Engineer: The target is an SMI1/KNR4 family protein from Hyphomicrobiales: MVSVFPSIADQDWAIRTSWPSFRLVERSERAATWRGTLKPFMLGYEVQVSYRLPLVIERIAPLRQQPEVRVISPALKRQPGNSEGSLPHVYVDRAGDPILCLFDHETGEWTPFRLIAETTIPWALDWLGCYEGWRATGQWSGGGRHAEPPAAKEAGR

The starting minibinder is: MTFSFLESDSSRRLARESAERPSVERYARDLARSPRPLTLREIKARLKRRFPGVSDRLAGGVSVAVFLAYAANGREVRVRR

Here is the predicted structure of the unmutated complex.
Amino acid sequence: MVSVFPSIADQDWAIRTSWPSFRLVERSERAATWRGTLKPFMLGYEVQVSYRLPLVIERIAPLRQQPEVRVISPALKRQPGNSEGSLPHVYVDRAGDPILCLFDHETGEWTPFRLIAETTIPWALDWLGCYEGWRATGQWSGGGRHAEPPAAKEAGR
Amino acid sequence: MTFSFLESDSSRRLARESAERPSVERYARDLARSPRPLTLREIKARLKRRFPGVSDRLAGGVSVAVFLAYAANGREVRVRR
Repeated sequence: MVSVFPSIADQDWAIRTSWPSFRLVERSERAATWRGTLKPFMLGYEVQVSYRLPLVIERIAPLRQQPEVRVISPALKRQPGNSEGSLPHVYVDRAGDPILCLFDHETGEWTPFRLIAETTIPWALDWLGCYEGWRATGQWSGGGRHAEPPAAKEAGR
Repeated sequence: MTFSFLESDSSRRLARESAERPSVERYARDLARSPRPLTLREIKARLKRRFPGVSDRLAGGVSVAVFLAYAANGREVRVRR
């Protein structure tokens, strides 16, 4: 394994090169937030990608080192009573806002050695495509296993 | 700073998916022009046959694109119920 993973500057360069609509909107030494537009098929979505570069201690908890994607606008719509959940393939932050569940739990393949521009952002675009299909048909075509629905009683209220 | 993306099988698989994406999307557009509208299941099956390494996420999203293209063109749209 290579001992050096991409810096925030390296991530930003890759994002700006591959996704010209994305802008770095907040940065500290070890964290960054980007905003940009993704258009799967029907609508353009403003999304926000947040990432914290891991510290040595945080290497023990790799799930907390994953980039998080939120949809800023238009707001994701829920369908109560839908067989796949009221909004599938999200988990919910402390404020109740959905965070996209971007990869199959089975693989768990995002690590800090990955480029966000080649993983997180294309995955978010694919997710939004599946979301548009789900809105139109009620069925999620993206495959894989569902994440636990954030609306489950165990996930809180 | 230089990235070592080619050191693992996971990195190689992700790079392959990124490189194949334009071809997958191009093939999907061809499926959207099929003389007979395909079902979501048929579309996804053809994508996986043509691109055996395609992720479920990419195949799923692209299948929806074809499906929605049928609806946009006034063609019959079939959803497995």

Analyst: All structures and outcomes here are computed predictions, not measurements.

Engineer: What do the binder replacements S10D/G61A/L68N do to predicted affinity?

Analyst: Predicted affinity decreases, so the start remains the incumbent. Helix 1 gains an acid, while helix 3 gains a methyl group and trades leucine for a polar amide. Neither design is placed reliably on the target, so contacts cannot explain the drop.

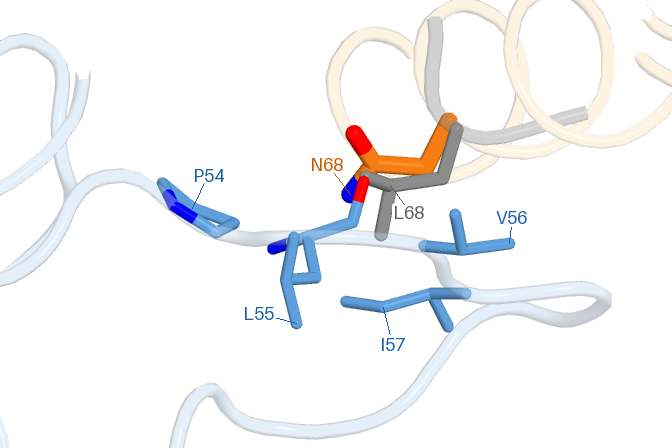
L68N, with the old binder overlaid on the new pose: old side chain gray, new one orange, and target P54, L55, V56 and I57 blue. The close-ups each come from a single predicted structure, whose polar contacts are dashed; the description keeps to bonds found in a majority of the models.

Engineer: Would E17M be expected to mature affinity?

Analyst: No, it erodes predicted affinity. A helix 1 acid becomes a flexible hydrophobic residue, but neither has an identifiable target partner.

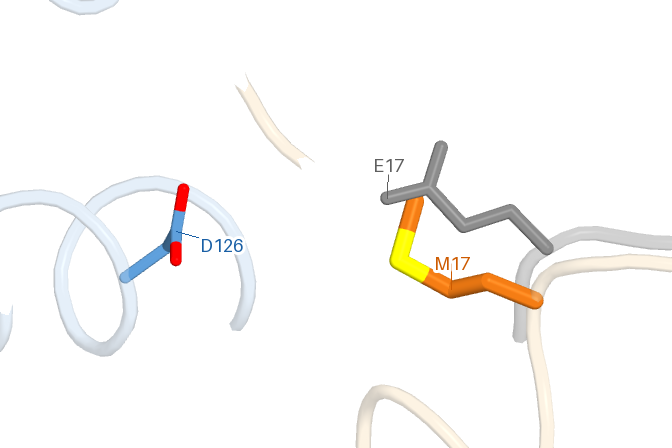
E17M with target D126.

Engineer: Is modelled binding lost with E7L?

Analyst: Yes, modelled binding declines. Leucine removes a charge from the binder's opening loop. Docking is uncertain before and after, leaving the cause open.

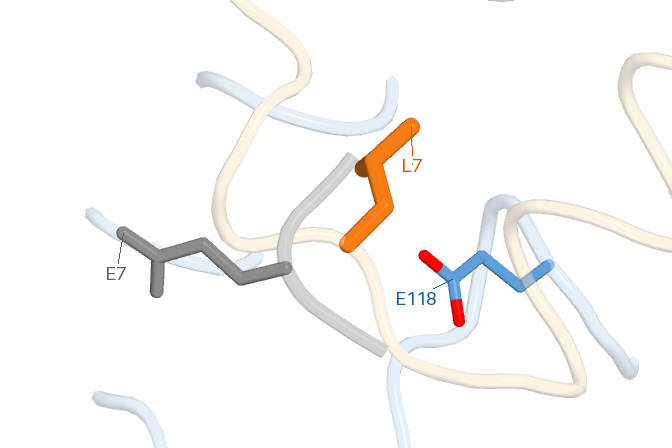
E7L with target E118, the old binder overlaid on the new pose.

Engineer: Is S11R/R21H/R57W predicted to bind worse?

Analyst: Yes, worse. Helix 1 gains an arginine at one site and loses one at another, and helix 3 trades arginine for a bulky aromatic. There are no dependable contacts to single out any of them.

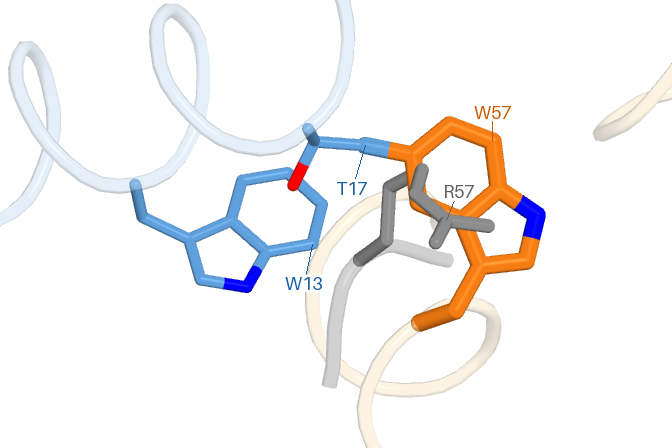
R57W with target W13 and T17, the old binder overlaid on the new pose.

Engineer: Does K44S/R80S/R81F gain or lose predicted affinity?

Analyst: It loses predicted affinity. Helix 2 and the binder's tail give up positive charges, but without a settled binding mode I cannot say whether that matters.

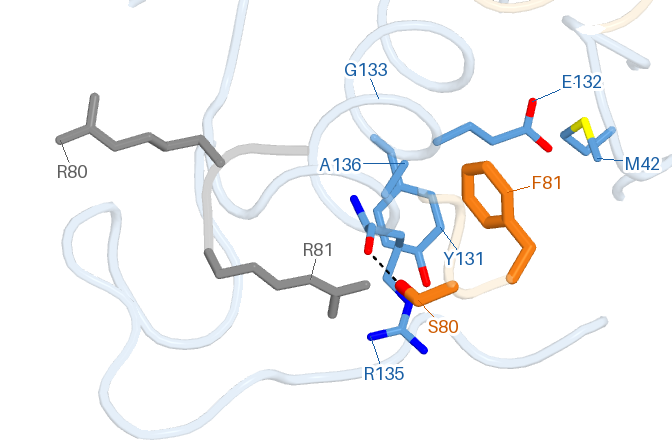
R81F and R80S with target M42, Y131, E132 and R135, the old binder overlaid on the new pose.

Engineer: How does M1L/F5A/R21K compare with the incumbent?

Analyst: Its computed affinity falls short. The binder's opening loop loses an aromatic ring, while the other replacements are conservative. Placement remains too doubtful to supply a reason.

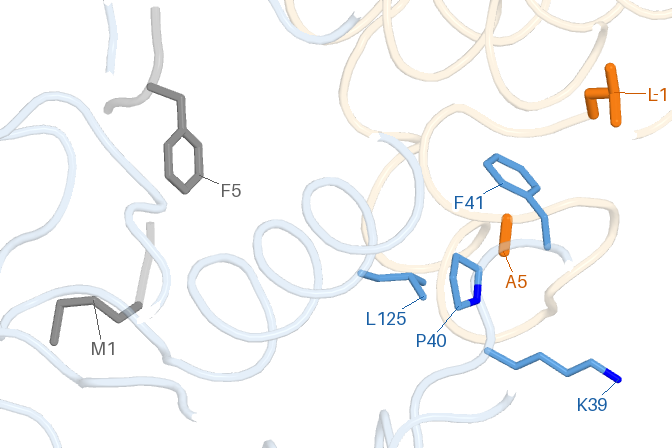
F5A and M1L with target K39, P40, F41 and L125, the old binder overlaid on the new pose.

Engineer: What is the effect of F5D/S11G/K48R?

Analyst: There is no discernible effect on predicted affinity, and the start stays. The opening loop gains an acid, helix 1 gains a flexible glycine and helix 2 keeps its charge, with no clear interface emerging.

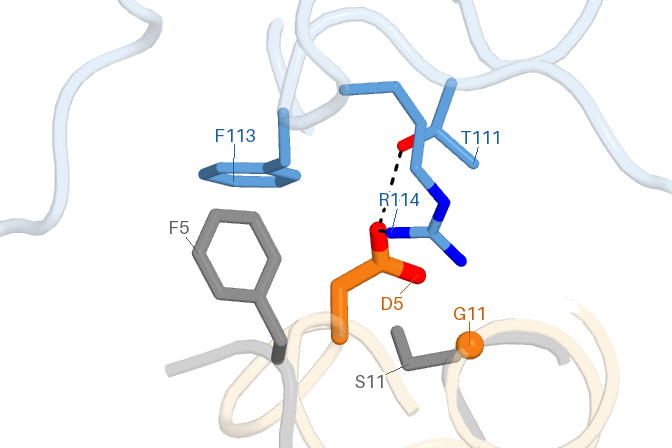
F5D and S11G with target T111, F113 and R114, the old binder overlaid on the new pose.

Engineer: Would L58K count as affinity-maturing in the predictions?

Analyst: No, computed affinity erodes. Putting a charge in place of leucine might disturb how helix 3 packs, though no trustworthy contacts back that up.

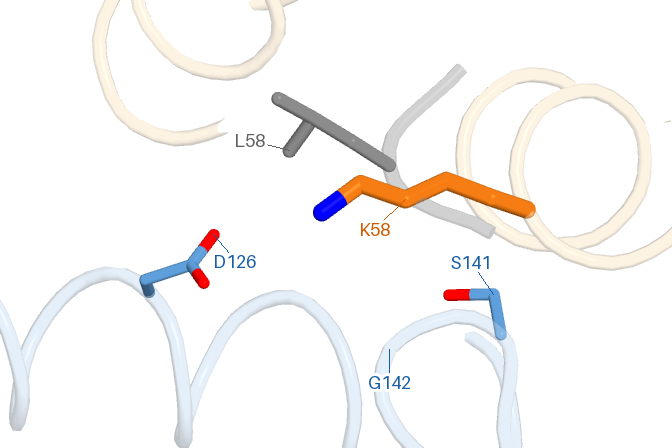
L58K with target D126, S141 and G142, the old binder overlaid on the new pose.

Engineer: Is predicted binding lost with T2R/G61S/R80N?

Analyst: No, there is a large predicted gain, and this becomes the incumbent. The binder now settles into a defined position. Its S61, in helix 3, rests against target D126, and its tail residue N80 hydrogen-bonds to target Q139. Binder R2 has no consistent partner. Small polar side chains plausibly suit these polar spots, but this trial cannot divide the credit.

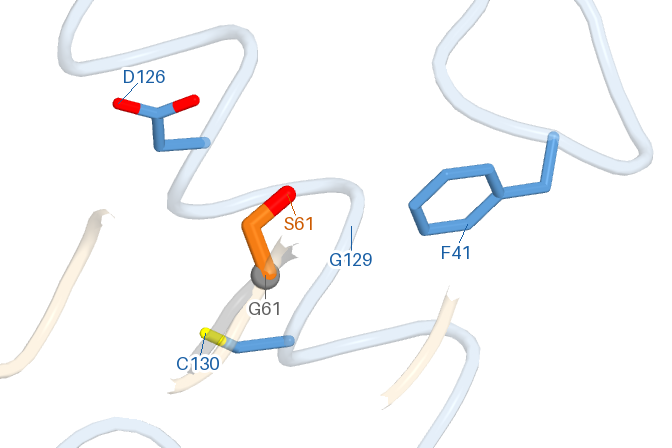
G61S with target F41, D126, G129 and C130.

Engineer: Is R2I/L14Y/A65D expected to bind worse than this incumbent?

Analyst: Yes, far worse, and the defined docking disappears. In the incumbent, binder L14 in helix 1 lies against target R114 and W123, and binder A65 in helix 3 against target F41. Tyrosine may crowd the first site, and aspartate may be costly to bury against an aromatic ring.

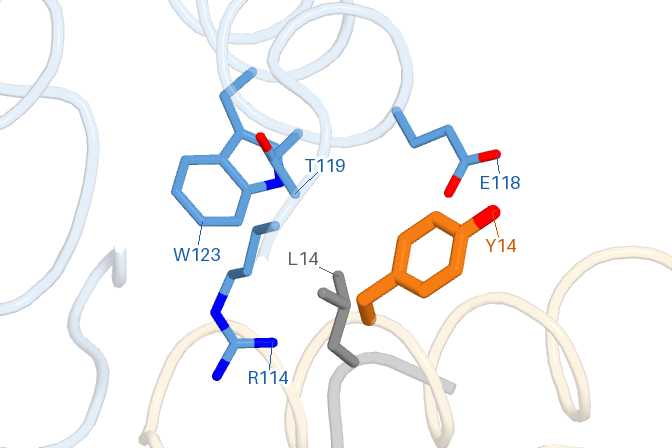
L14Y with target R114, E118, T119 and W123, the variant overlaid on the earlier pose.

Engineer: Does S8A/S10L/S61G gain or lose modelled affinity?

Analyst: It loses a great deal of modelled affinity, along with reliable placement. Beforehand, binder S8 grazes target R114, binder S10 hydrogen-bonds to the backbone of target T107, and binder S61 meets target D126. Each replacement removes a hydroxyl. Restoring glycine may also loosen helix 3, though its effect is not isolated.

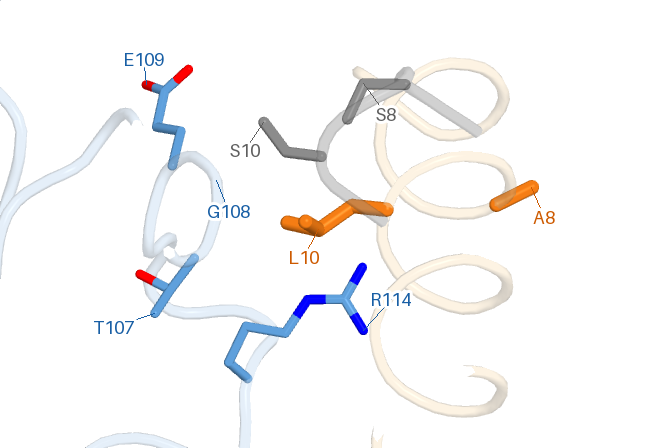
S10L and S8A with target T107, G108, E109 and R114.

Engineer: How does L6G/L58F/F67R compare with the incumbent?

Analyst: It falls far short in predicted affinity. Binder L6 touches target F113 and binder F67 touches target T137, and neither successor keeps that contact. Binder position 58 only brushes target D126 either way. In the binder's tail, V79 leaves target T137, while N80 picks up target L125 and a hydrogen bond to target D126. Lost hydrophobic packing probably outweighs those additions.

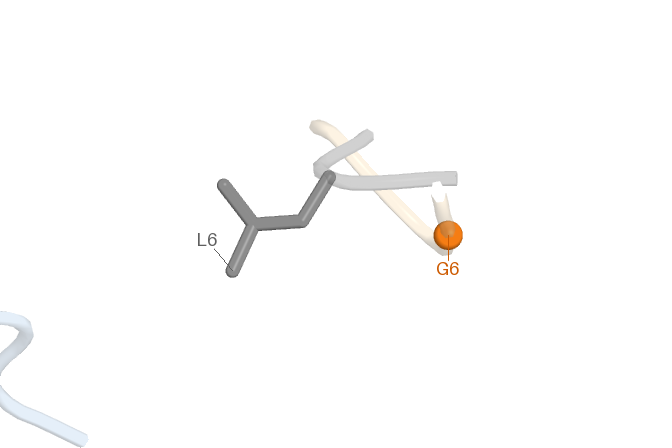
L6G, the old binder overlaid on the new pose, with no target residue near enough to draw.

Engineer: What effect does S8Y/D56H/A65W have?

Analyst: Predicted affinity decreases. Binder Y8 gives up serine's faint touch on target R114, binder H56 reaches target G142 as well as the original G143, and binder W65 still meets target F41. Tryptophan could be too bulky there, but the contacts do not clearly explain the decline.

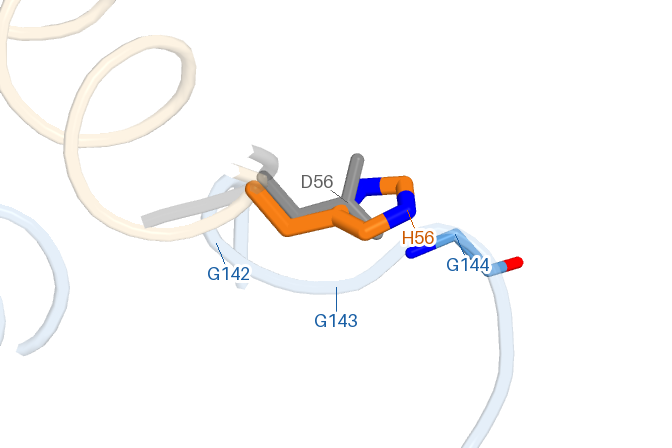
D56H with target G142, G143 and G144.

Engineer: Would A65M be predicted to mature affinity?

Analyst: Yes, it matures predicted affinity and joins the incumbent. Methionine keeps alanine's contact with target F41. Elsewhere, binder L68 gains target M42 while binder L40 loses its packing against target T137. A flexible nonpolar chain may fit the ring better than short alanine, charged aspartate or rigid tryptophan, although the latter two appear only alongside other replacements.

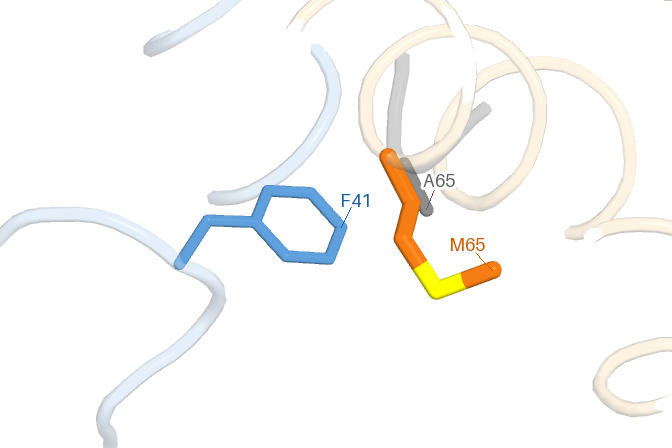
A65M with target F41.

Engineer: Is computed binding lost with N80G?

Analyst: No, computed binding is about preserved, and the incumbent keeps N80. This tail residue now hydrogen-bonds to target Q139 through its own backbone, whereas glycine only skims it. The asparagine side chain therefore seems dispensable here.

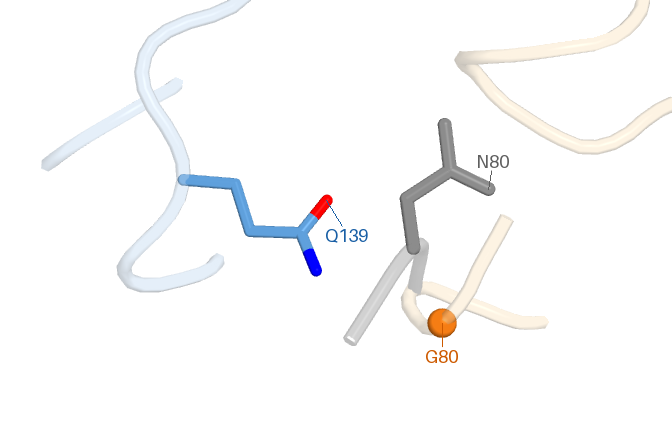
N80G with target Q139.

Engineer: Is S10E/L14V/L38I expected to bind worse?

Analyst: No, it is predicted to bind better, and all three are carried forward. Binder position 10 shifts from grazing target R114 to lying against target E109, despite their like charges. Binder V14 keeps leucine's contact with target W123 but not with target R114. Binder loop position 38 has no lasting target contact either way. The contacts leave this gain unexplained.

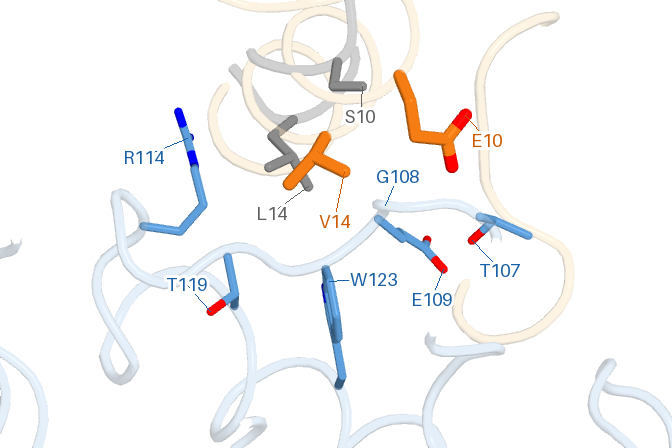
L14V and S10E with target E109, R114, T119 and W123.

Engineer: Does S4V/F5D/S18V gain or lose predicted affinity?

Analyst: It loses predicted affinity sharply, and docking becomes uncertain. Binder S4 and F5 have no stable target partners beforehand, and binder S18 only brushes target E118, so contacts explain little. Valine, a weak helix former, might distort helix 1, or the opening loop might support the binder's own fold.

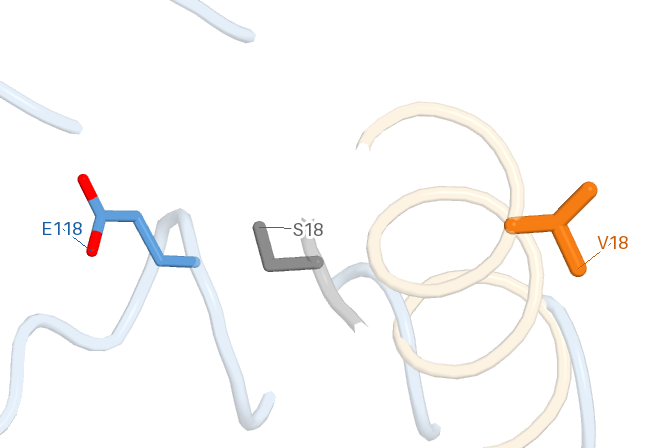
S18V with target E118, the variant overlaid on the earlier pose.

Engineer: How does L40I/R57V/V64L compare with the incumbent?

Analyst: Its modelled affinity falls far short, with no dependable placement. In the incumbent, binder R57 forms a salt bridge with target E109 and lies along target W123 and D126. Valine has neither that charge nor that reach. Binder V64 fits against target F41 and G133, where leucine may be too large, and binder L40 just grazes target T137. Losing the arginine is a plausible cause, but it is not isolated.

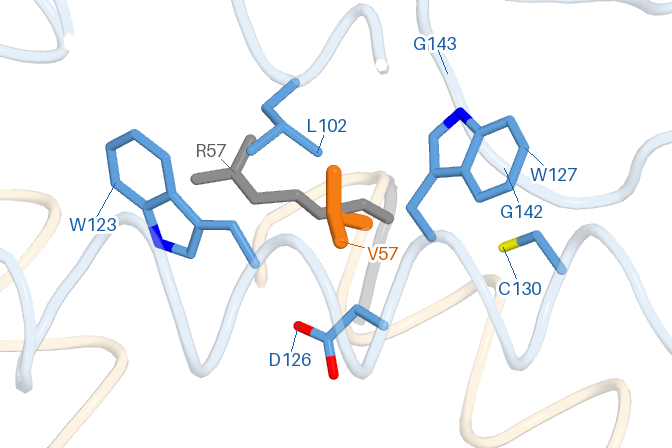
R57V with target L102, W123, D126 and W127, the variant overlaid on the earlier pose.

Engineer: Which design is best overall?

Analyst: The one carrying T2R/S10E/L14V/L38I/G61S/A65M/R80N, which has a confidently modelled interface and is predicted to bind far better than the start: MRFSFLESDESRRVARESAERPSVERYARDLARSPRPITLREIKARLKRRFPGVSDRLAGSVSVMVFLAYAANGREVRVNR

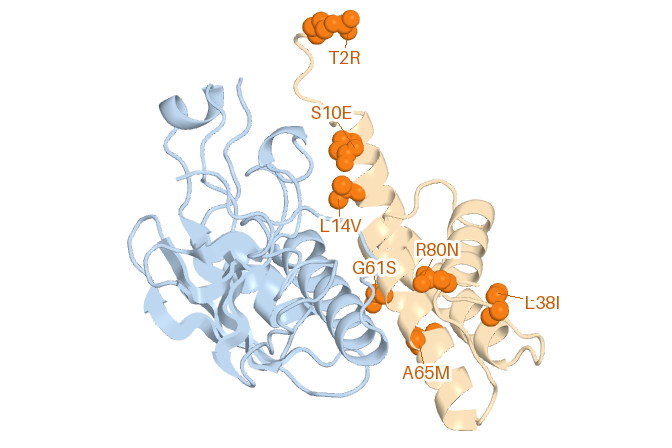
The final complex, target pale blue and binder pale orange, with side chains that differ from the start as orange spheres.

Engineer: What does this target want from a binder?

Analyst: The predictions favor a nonpolar face on helix 3, with binder V64, M65 and L68 around target F41, and binder F67 against target T137. Methionine at 65 is the only improvement shown by a lone replacement.

They also favor positive charges facing the target's acids: binder R13 and R57 pair with target E109, and binder R21 with target D126. Binder L58 and the small S61 pack against that aspartate too, and the compact, nonpolar binder V14 meets target W123. Binder K44 hydrogen-bonds to the backbone of target S141, and the tail lies against target Q139, though position 80 tolerates glycine.

The predictions disfavor lysine at binder position 58. On the weaker evidence of combined replacements, they also disfavor charges at 65 or 67, large aromatics at 14 or 65, glycine at 61, and removing R57. Like charges need not be removed automatically: binder E10 and E17 both sit near target acids in the best predicted design.